Designing a minibinder for a Streptomyces acyl carrier protein

Target, the acyl carrier protein: MELAVDSEELRTIVAESLELEPEEVGDGDHFAEDLGMDSLMVLEISSRLEQRYSISVKDESIGSVENLTELRGLVESLLAGESAA

Starting binder: SEEEEEIEEELKEAFHSLRSLRRLARRLGAEELEEEVDEAYDDLFELMREFRRWRARRRRRRRRQ

All structures and outcomes here are computed predictions, not measurements.

1. Problem: On the binder's first helix, His16 hydrogen-bonds to target Asp59, and on its second, Met48 packs against target Leu40. True or false: His16Arg + Met48Trp is predicted to favor binding. Solution: False; it is predicted to disfavor binding strongly. No reliable bound arrangement emerges, so there are no new contacts to explain the loss or single out either mutation.

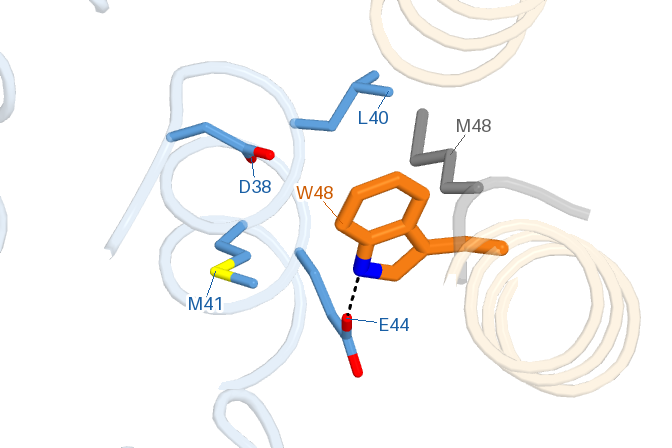
Met48Trp near target Asp38, Leu40, Met41 and Glu44, with the old side chain gray, the new one orange and the target's residues blue. Only one of the repeated predictions is pictured each time, with dashes for its possible hydrogen bonds; the text follows the consensus of the predictions, so the two can differ.

2. Problem: Binder Arg22, on the first helix, grazes target Gln51, while Met48 rests on target Leu40. Assume Arg22Gln + Met48Asp were introduced. Is binding predicted to drop? Solution: Yes, sharply, and the binder again finds no convincing placement. Aspartate may be costly beside a hydrophobic leucine on an acidic target, though Arg22Gln could contribute.

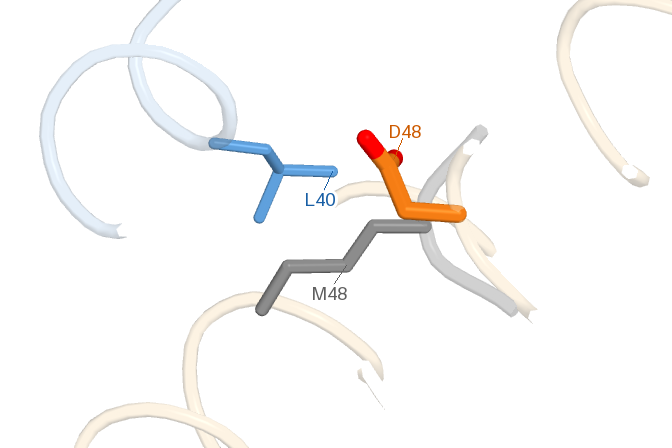
Met48Asp beside target Leu40.

3. Problem: Binder Arg49, on the second helix, forms a salt bridge with target Glu44 but sits near the like charge of target Arg48. Binder His16 bonds to target Asp59. Can I order His16Tyr + Arg49His without expecting to lose binding? Solution: Yes, predicted binding improves, and both mutations are carried forward. Tyr16 packs on target Leu43, and His49 hydrogen-bonds to target Glu19 and Glu44. Added hydrophobic contact and relief of charge repulsion may both help.

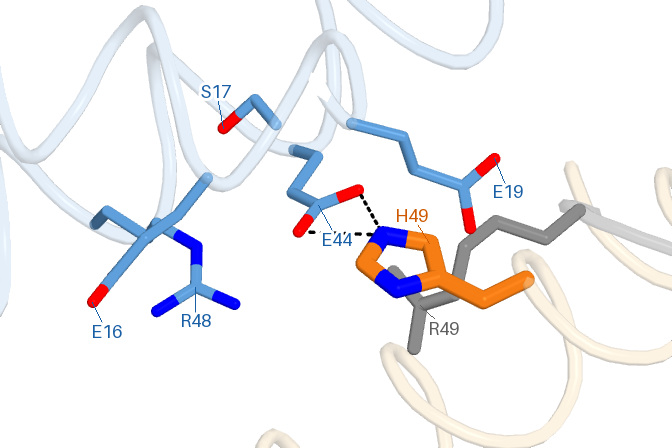
Arg49His among target Glu16, Ser17, Glu19, Glu44 and Arg48.

4. Problem: On the first helix, binder Leu11 packs on target Leu40, and binder Arg23 pairs with target Glu50 and bonds to the backbone of target Val57. True or false: relative to the best design so far, Leu11Ser + Arg23Tyr would favor predicted binding. Solution: False; predicted binding weakens. Ser11 still touches Leu40, but Tyr23 makes no lasting contact. The lost salt bridge and the smaller, polar side chain against Leu40 are both plausible causes.

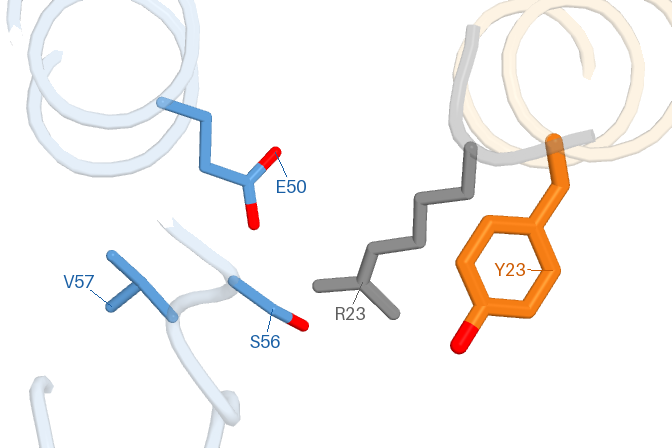
Arg23Tyr near target Glu50, Ser56 and Val57.

5. Problem: On the second helix, binder Asp38 hydrogen-bonds to and packs on target Gln51, and binder Tyr41 lies against target Ser47. Assume Asp38Ser + Tyr41Gln were introduced. Is binding predicted to drop? Solution: No, it is predicted to rise, and this becomes the best design so far. Gln41 and the backbone of Ser38 both hydrogen-bond to Gln51. Shedding a negative charge near an acidic target may also help.

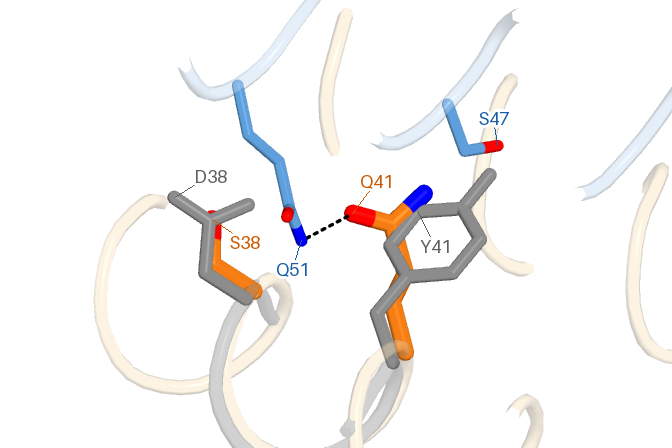
Tyr41Gln and Asp38Ser with target Ser47 and Gln51.

6. Problem: Binder Glu31 and Glu35, early in the second helix, have no regular target partners, while Ser38 bonds through its backbone to target Gln51. Can I order Glu31Pro + Glu35Ala + Ser38Asn without expecting to lose binding? Solution: No, binding likely drops in the model. Pro31 and Ala35 stay out of contact, and Asn38 only brushes Gln51. The weakened hold on Gln51 may matter, but the three mutations cannot be separated.

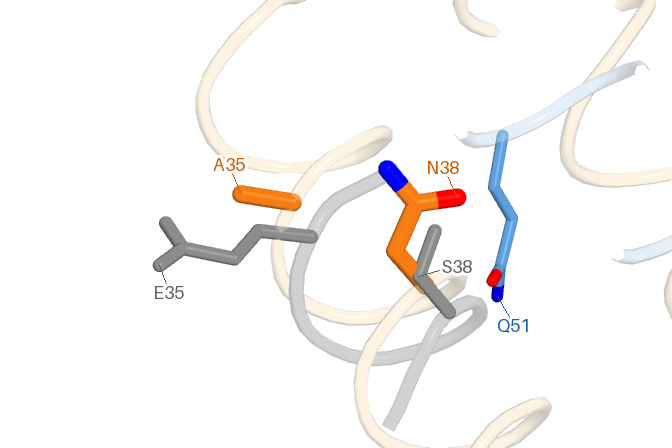
Ser38Asn and Glu35Ala, shown with target Gln51.

7. Problem: On the second helix, binder Phe45 spans target Glu44, Ser47 and Arg48, and binder Phe51 packs on target Leu40. True or false: Phe45Asp + Phe51Ser is predicted to favor binding. Solution: False; predicted binding falls steeply, with no dependable model of the complex. Small polar groups probably cannot replace two broad rings, and aspartate could repel Glu44.

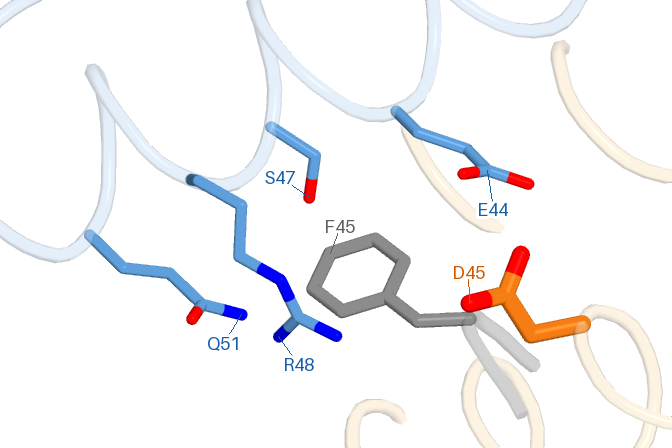
Phe45Asp near target Glu44, Ser47, Arg48 and Gln51.

8. Problem: Binder His49 packs on target Glu19 and Glu44 and hydrogen-bonds to the latter, while Phe51 touches target Leu40. Assume His49Arg + Phe51Asp were introduced. Is binding predicted to drop? Solution: Yes, by a wide margin. Arg49 forms salt bridges with both glutamates but again approaches target Arg48. Asp51 leaves Leu40, and binder Arg55 loses its salt bridge to target Asp38. Repulsion and lost packing apparently outweigh the new charge pairs.

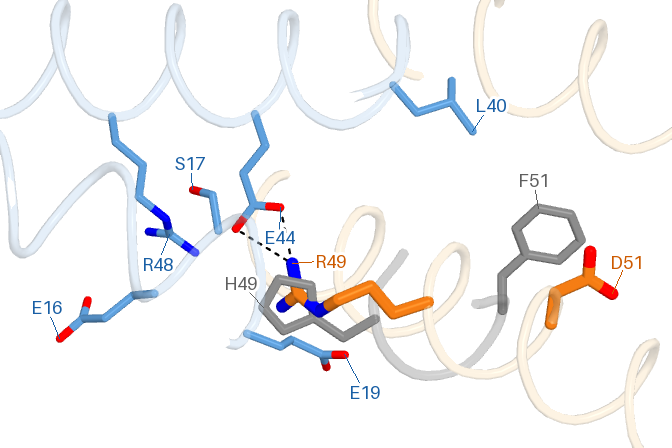
His49Arg and Phe51Asp with target Glu19, Leu40, Glu44 and Arg48.

9. Problem: Binder Leu21, on the first helix, has no stable target contact, Ser38 bonds to target Gln51, and Met48 packs on target Leu40. Can I order Leu21Ile + Ser38Asn + Met48Tyr without expecting to lose binding? Solution: No, a large drop is predicted. Ile21 stays out of contact, and Asn38 merely packs on Gln51. Tyr48 keeps Leu40 and bonds to target Asp38, but binder Leu11 loses Leu40, and binder Glu8 nears the like charge of Asp38. These shifts may contribute, though no single mutation can be blamed.

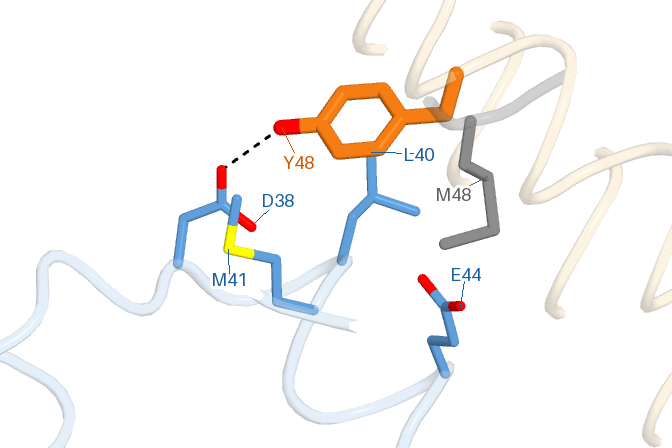
Met48Tyr among target Asp38, Leu40, Met41 and Glu44.

10. Problem: Along the first helix, binder Glu4 has no regular partner, Tyr16 packs on target Leu43, and Arg23 holds target Glu50 and the Val57 backbone. True or false: Glu4Leu + Tyr16Phe + Arg23Ser is predicted to favor binding. Solution: False; it is predicted to disfavor binding greatly. Phe16 keeps Leu43, but neither Leu4 nor Ser23 engages the target, and binder Arg19 switches from target Asp59 to Glu50. As in design 4, losing Arg23 is a plausible cause.

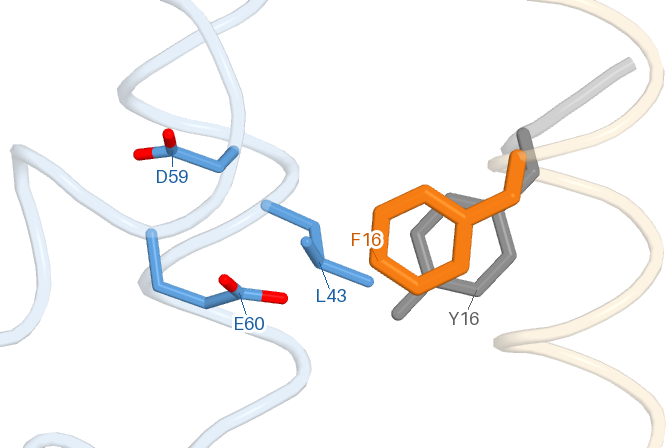
Tyr16Phe near target Leu43, Asp59 and Glu60.

11. Problem: On the second helix, binder Glu36 and Val37 make no lasting target contact, and Gln41 hydrogen-bonds to target Gln51. Assume Glu36Arg + Val37Ala + Gln41Leu were introduced. Is binding predicted to drop? Solution: No, it is predicted to rise, and all three are kept. Arg36 and Ala37 remain out of contact, and Leu41 just grazes target Ser47. Binder Arg22 gains hydrogen bonds to Ser47, although binder Arg23 and Ser38 each lose one to the target. The gain may be indirect, coming from Arg22's new hold or a more positive overall charge.

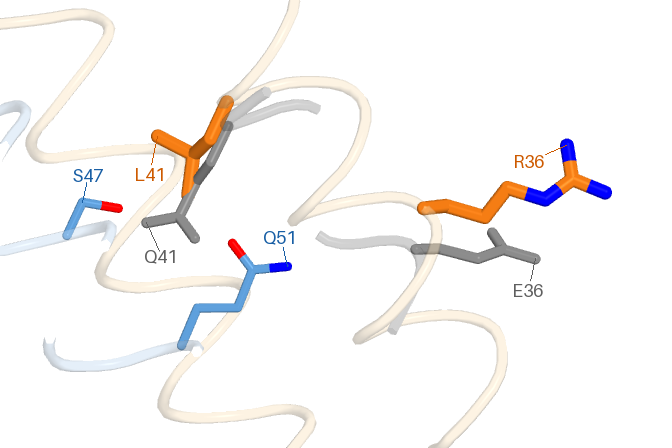
Gln41Leu and Glu36Arg, shown with target Ser47 and Gln51.

12. Problem: Binder Glu8, on the first helix, bonds to target Ser39 and packs on Leu40. Binder Arg52, on the second, pairs with target Glu19 and packs on Met41. Can I order Glu8Trp + Arg52Lys without expecting to lose binding? Solution: No, predicted binding declines. Both new residues touch Leu40, and Lys52 pairs with target Asp38 instead of Glu19. Binder Lys12 loses target Ser39, Leu40 and Leu43, perhaps crowded out by the tryptophan.

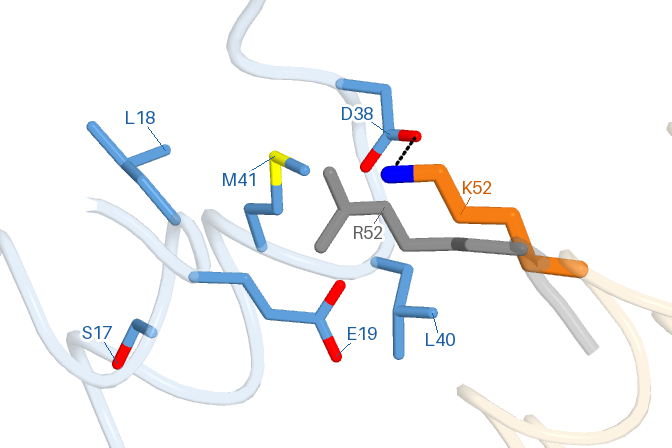
Arg52Lys near target Glu19, Asp38, Leu40 and Met41.

13. Problem: Binder Glu31 has no regular target partner, and Met48 rests on target Leu40. True or false: Glu31Pro + Met48Tyr is predicted to favor binding. Solution: False; predicted binding is about the same, so the best design so far stands. Pro31 makes no contact, while Tyr48 keeps Leu40 and hydrogen-bonds to target Asp38. Losses elsewhere, including binder Phe51's packing on Leu40, may offset that gain. Both mutations appeared in weaker designs, yet are tolerated here.

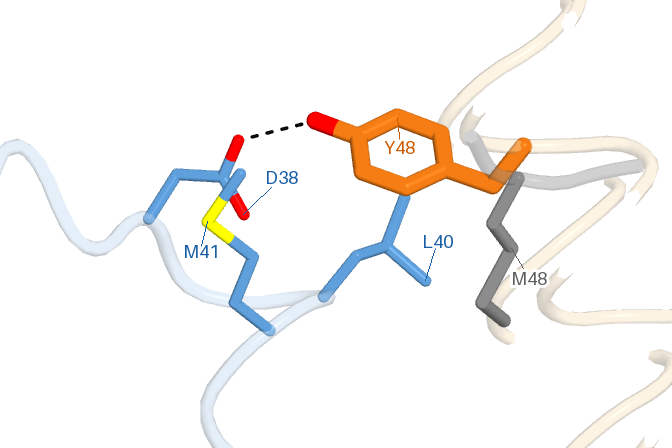
Met48Tyr with target Asp38, Leu40 and Met41.

14. Problem: Binder Lys12, on the first helix, hydrogen-bonds to target Ser39 and packs on Leu40 and Leu43, while binder Met48 also touches Leu40. Assume Lys12Ile + Met48Ile were introduced. Is binding predicted to drop? Solution: Yes, it is predicted to drop. The isoleucines keep the leucine contacts, but the Ser39 bond goes, and binder Arg52 trades target Glu19 for Asp38. Lysine may suit this spot because it supplies both a nonpolar stem and a charged, hydrogen-bonding tip.

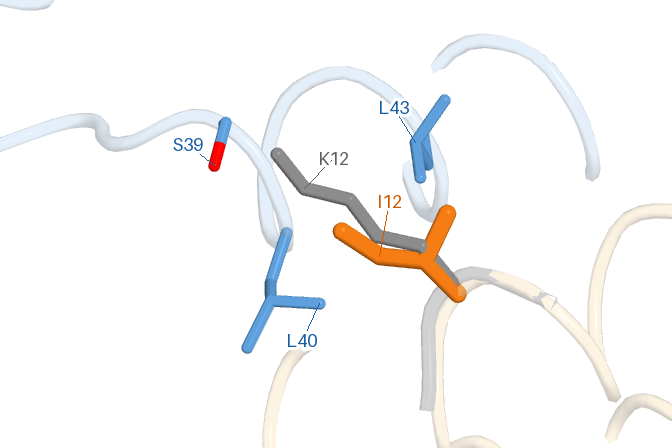
Lys12Ile against target Ser39, Leu40 and Leu43.

15. Problem: Binder Glu8 contacts target Ser39 and Leu40, binder Leu41 brushes target Ser47, and binder Phe45 covers target Glu44, Ser47 and Arg48. Can I order Glu8Gln + Leu41Ala + Phe45Leu without expecting to lose binding? Solution: No, predicted binding drops heavily. Gln8 keeps only Leu40, Ala41 falls out of contact, and Leu45 reaches only Glu44. The smaller side chains probably leave the target helix poorly covered around Ser47.

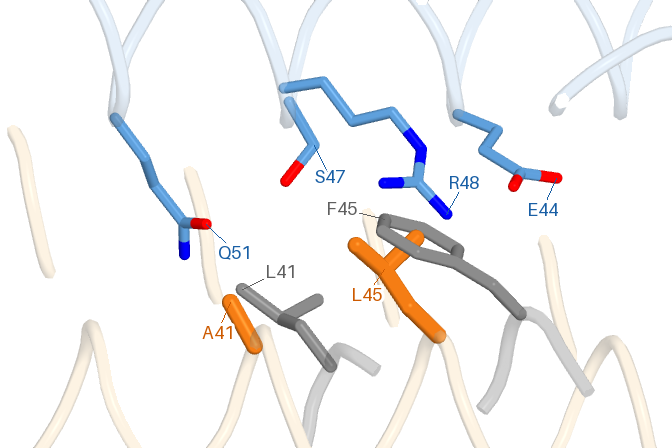
Phe45Leu and Leu41Ala near target Glu44, Ser47, Arg48 and Gln51.

16. Problem: Binder Glu8 touches target Ser39 and Leu40, Arg23 pairs with target Glu50, and Arg52 contacts target Glu19 and Met41. True or false: Glu8Pro + Arg23Met + Arg52Tyr is predicted to favor binding. Solution: False; predicted binding is much weaker. Pro8 loses contact and Met23 scarcely reaches Glu50. Tyr52 bonds to target Asp38 and packs on Leu40 and Met41. That probably cannot repay the arginines' lost salt bridges, and proline may distort the first helix.

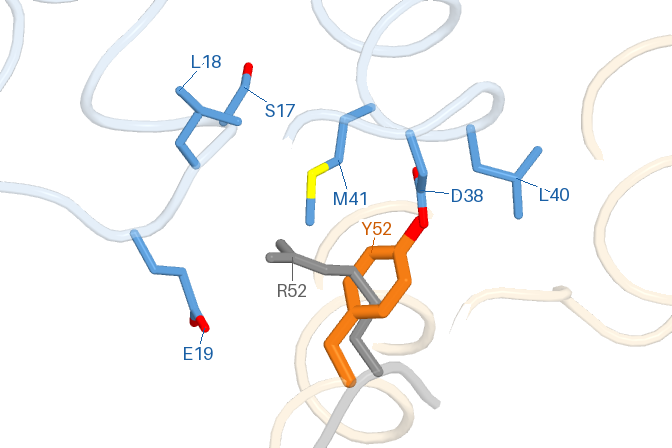
Arg52Tyr near target Glu19, Asp38, Leu40 and Met41.

17. Problem: On the second helix, binder Ala40 and Asp43 have no lasting target contacts, and Phe51 packs on target Leu40. Assume Ala40Gly + Asp43Glu + Phe51Tyr were introduced. Is binding predicted to drop? Solution: No, it is predicted to stay roughly level, and the mutations are not kept. Gly40 and Glu43 stay out of contact, while Tyr51 preserves the Leu40 packing, suggesting that either ring serves. Binder Glu8 loses its contacts at little apparent cost.

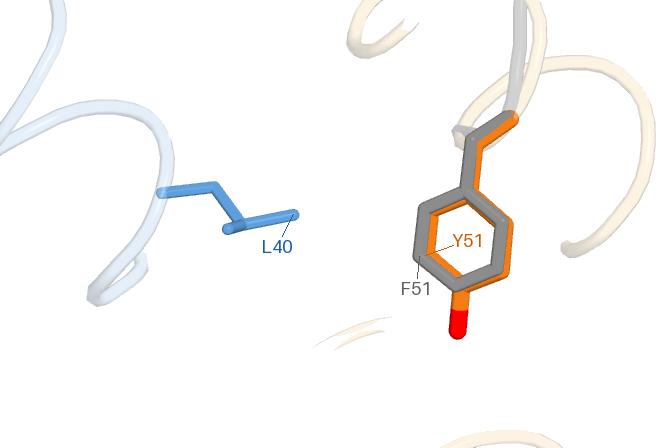
Phe51Tyr beside target Leu40.

18. Problem: Binder Arg22 bonds to target Ser47 and packs on Gln51, binder Leu41 grazes Ser47, and binder His49 contacts target Glu19 and Glu44. Can I order Arg22His + Leu41Val + His49Asn without expecting to lose binding? Solution: No, a steep loss is predicted. Val41 still grazes Ser47, but His22 disengages, Asn49 only skims the glutamates, and binder Arg52 loses Glu19. The shorter replacements at 22 and 49 probably lack the reach to keep their hydrogen bonds.

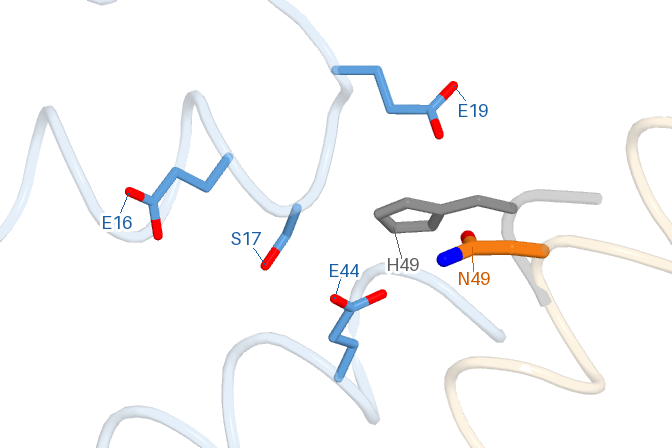
His49Asn near target Glu16, Ser17, Glu19 and Glu44.

The best overall is design 11, which carries His16Tyr + Glu36Arg + Val37Ala + Asp38Ser + Tyr41Leu + Arg49His. It is predicted to bind far better than the starting binder, with a confidently modelled interface.

Final binder: SEEEEEIEEELKEAFYSLRSLRRLARRLGAEELEERASEALDDLFELMHEFRRWRARRRRRRRRQ

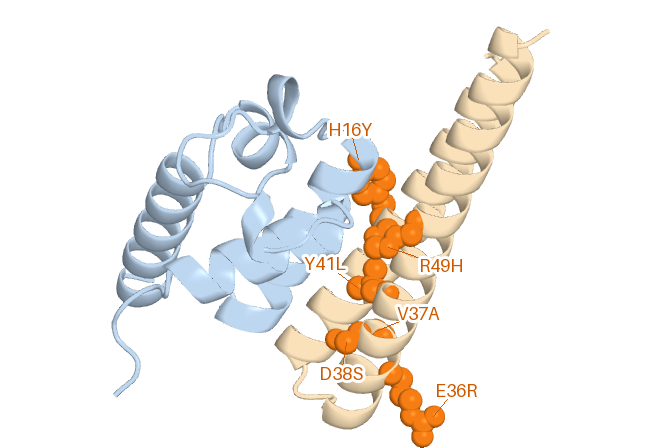
The final complex, with the target pale blue, the binder pale orange and the side chains that differ from the start as orange spheres.

Because mutations always came in groups, each position's role is an inference. The predictions favor nonpolar cover for target Leu40 and Leu43, supplied by binder Leu11, the stem of Lys12, Phe15, Tyr16, Met48 and Phe51. Tyrosine can be tolerated at binder position 48 or 51. A broad ring at binder position 45 suits the target surface formed by Glu44, Ser47 and Arg48.

Around this core, the predictions favor positive charges facing the target's acids: binder Arg19 to Asp59, Arg23 to Glu50, Arg52 and Arg53 to Glu19, and Arg55 to Asp38. Binder Lys12 and Arg22 add hydrogen bonds to target Ser39 and Ser47, respectively. At binder position 49, histidine appears preferable to arginine, reaching target Glu44 without pressing a positive charge against Arg48. The predictions argue against aspartate at binder positions 45, 48 and 51, small replacements for Phe45 and Phe51, and giving up the arginines at 22, 23 and 52.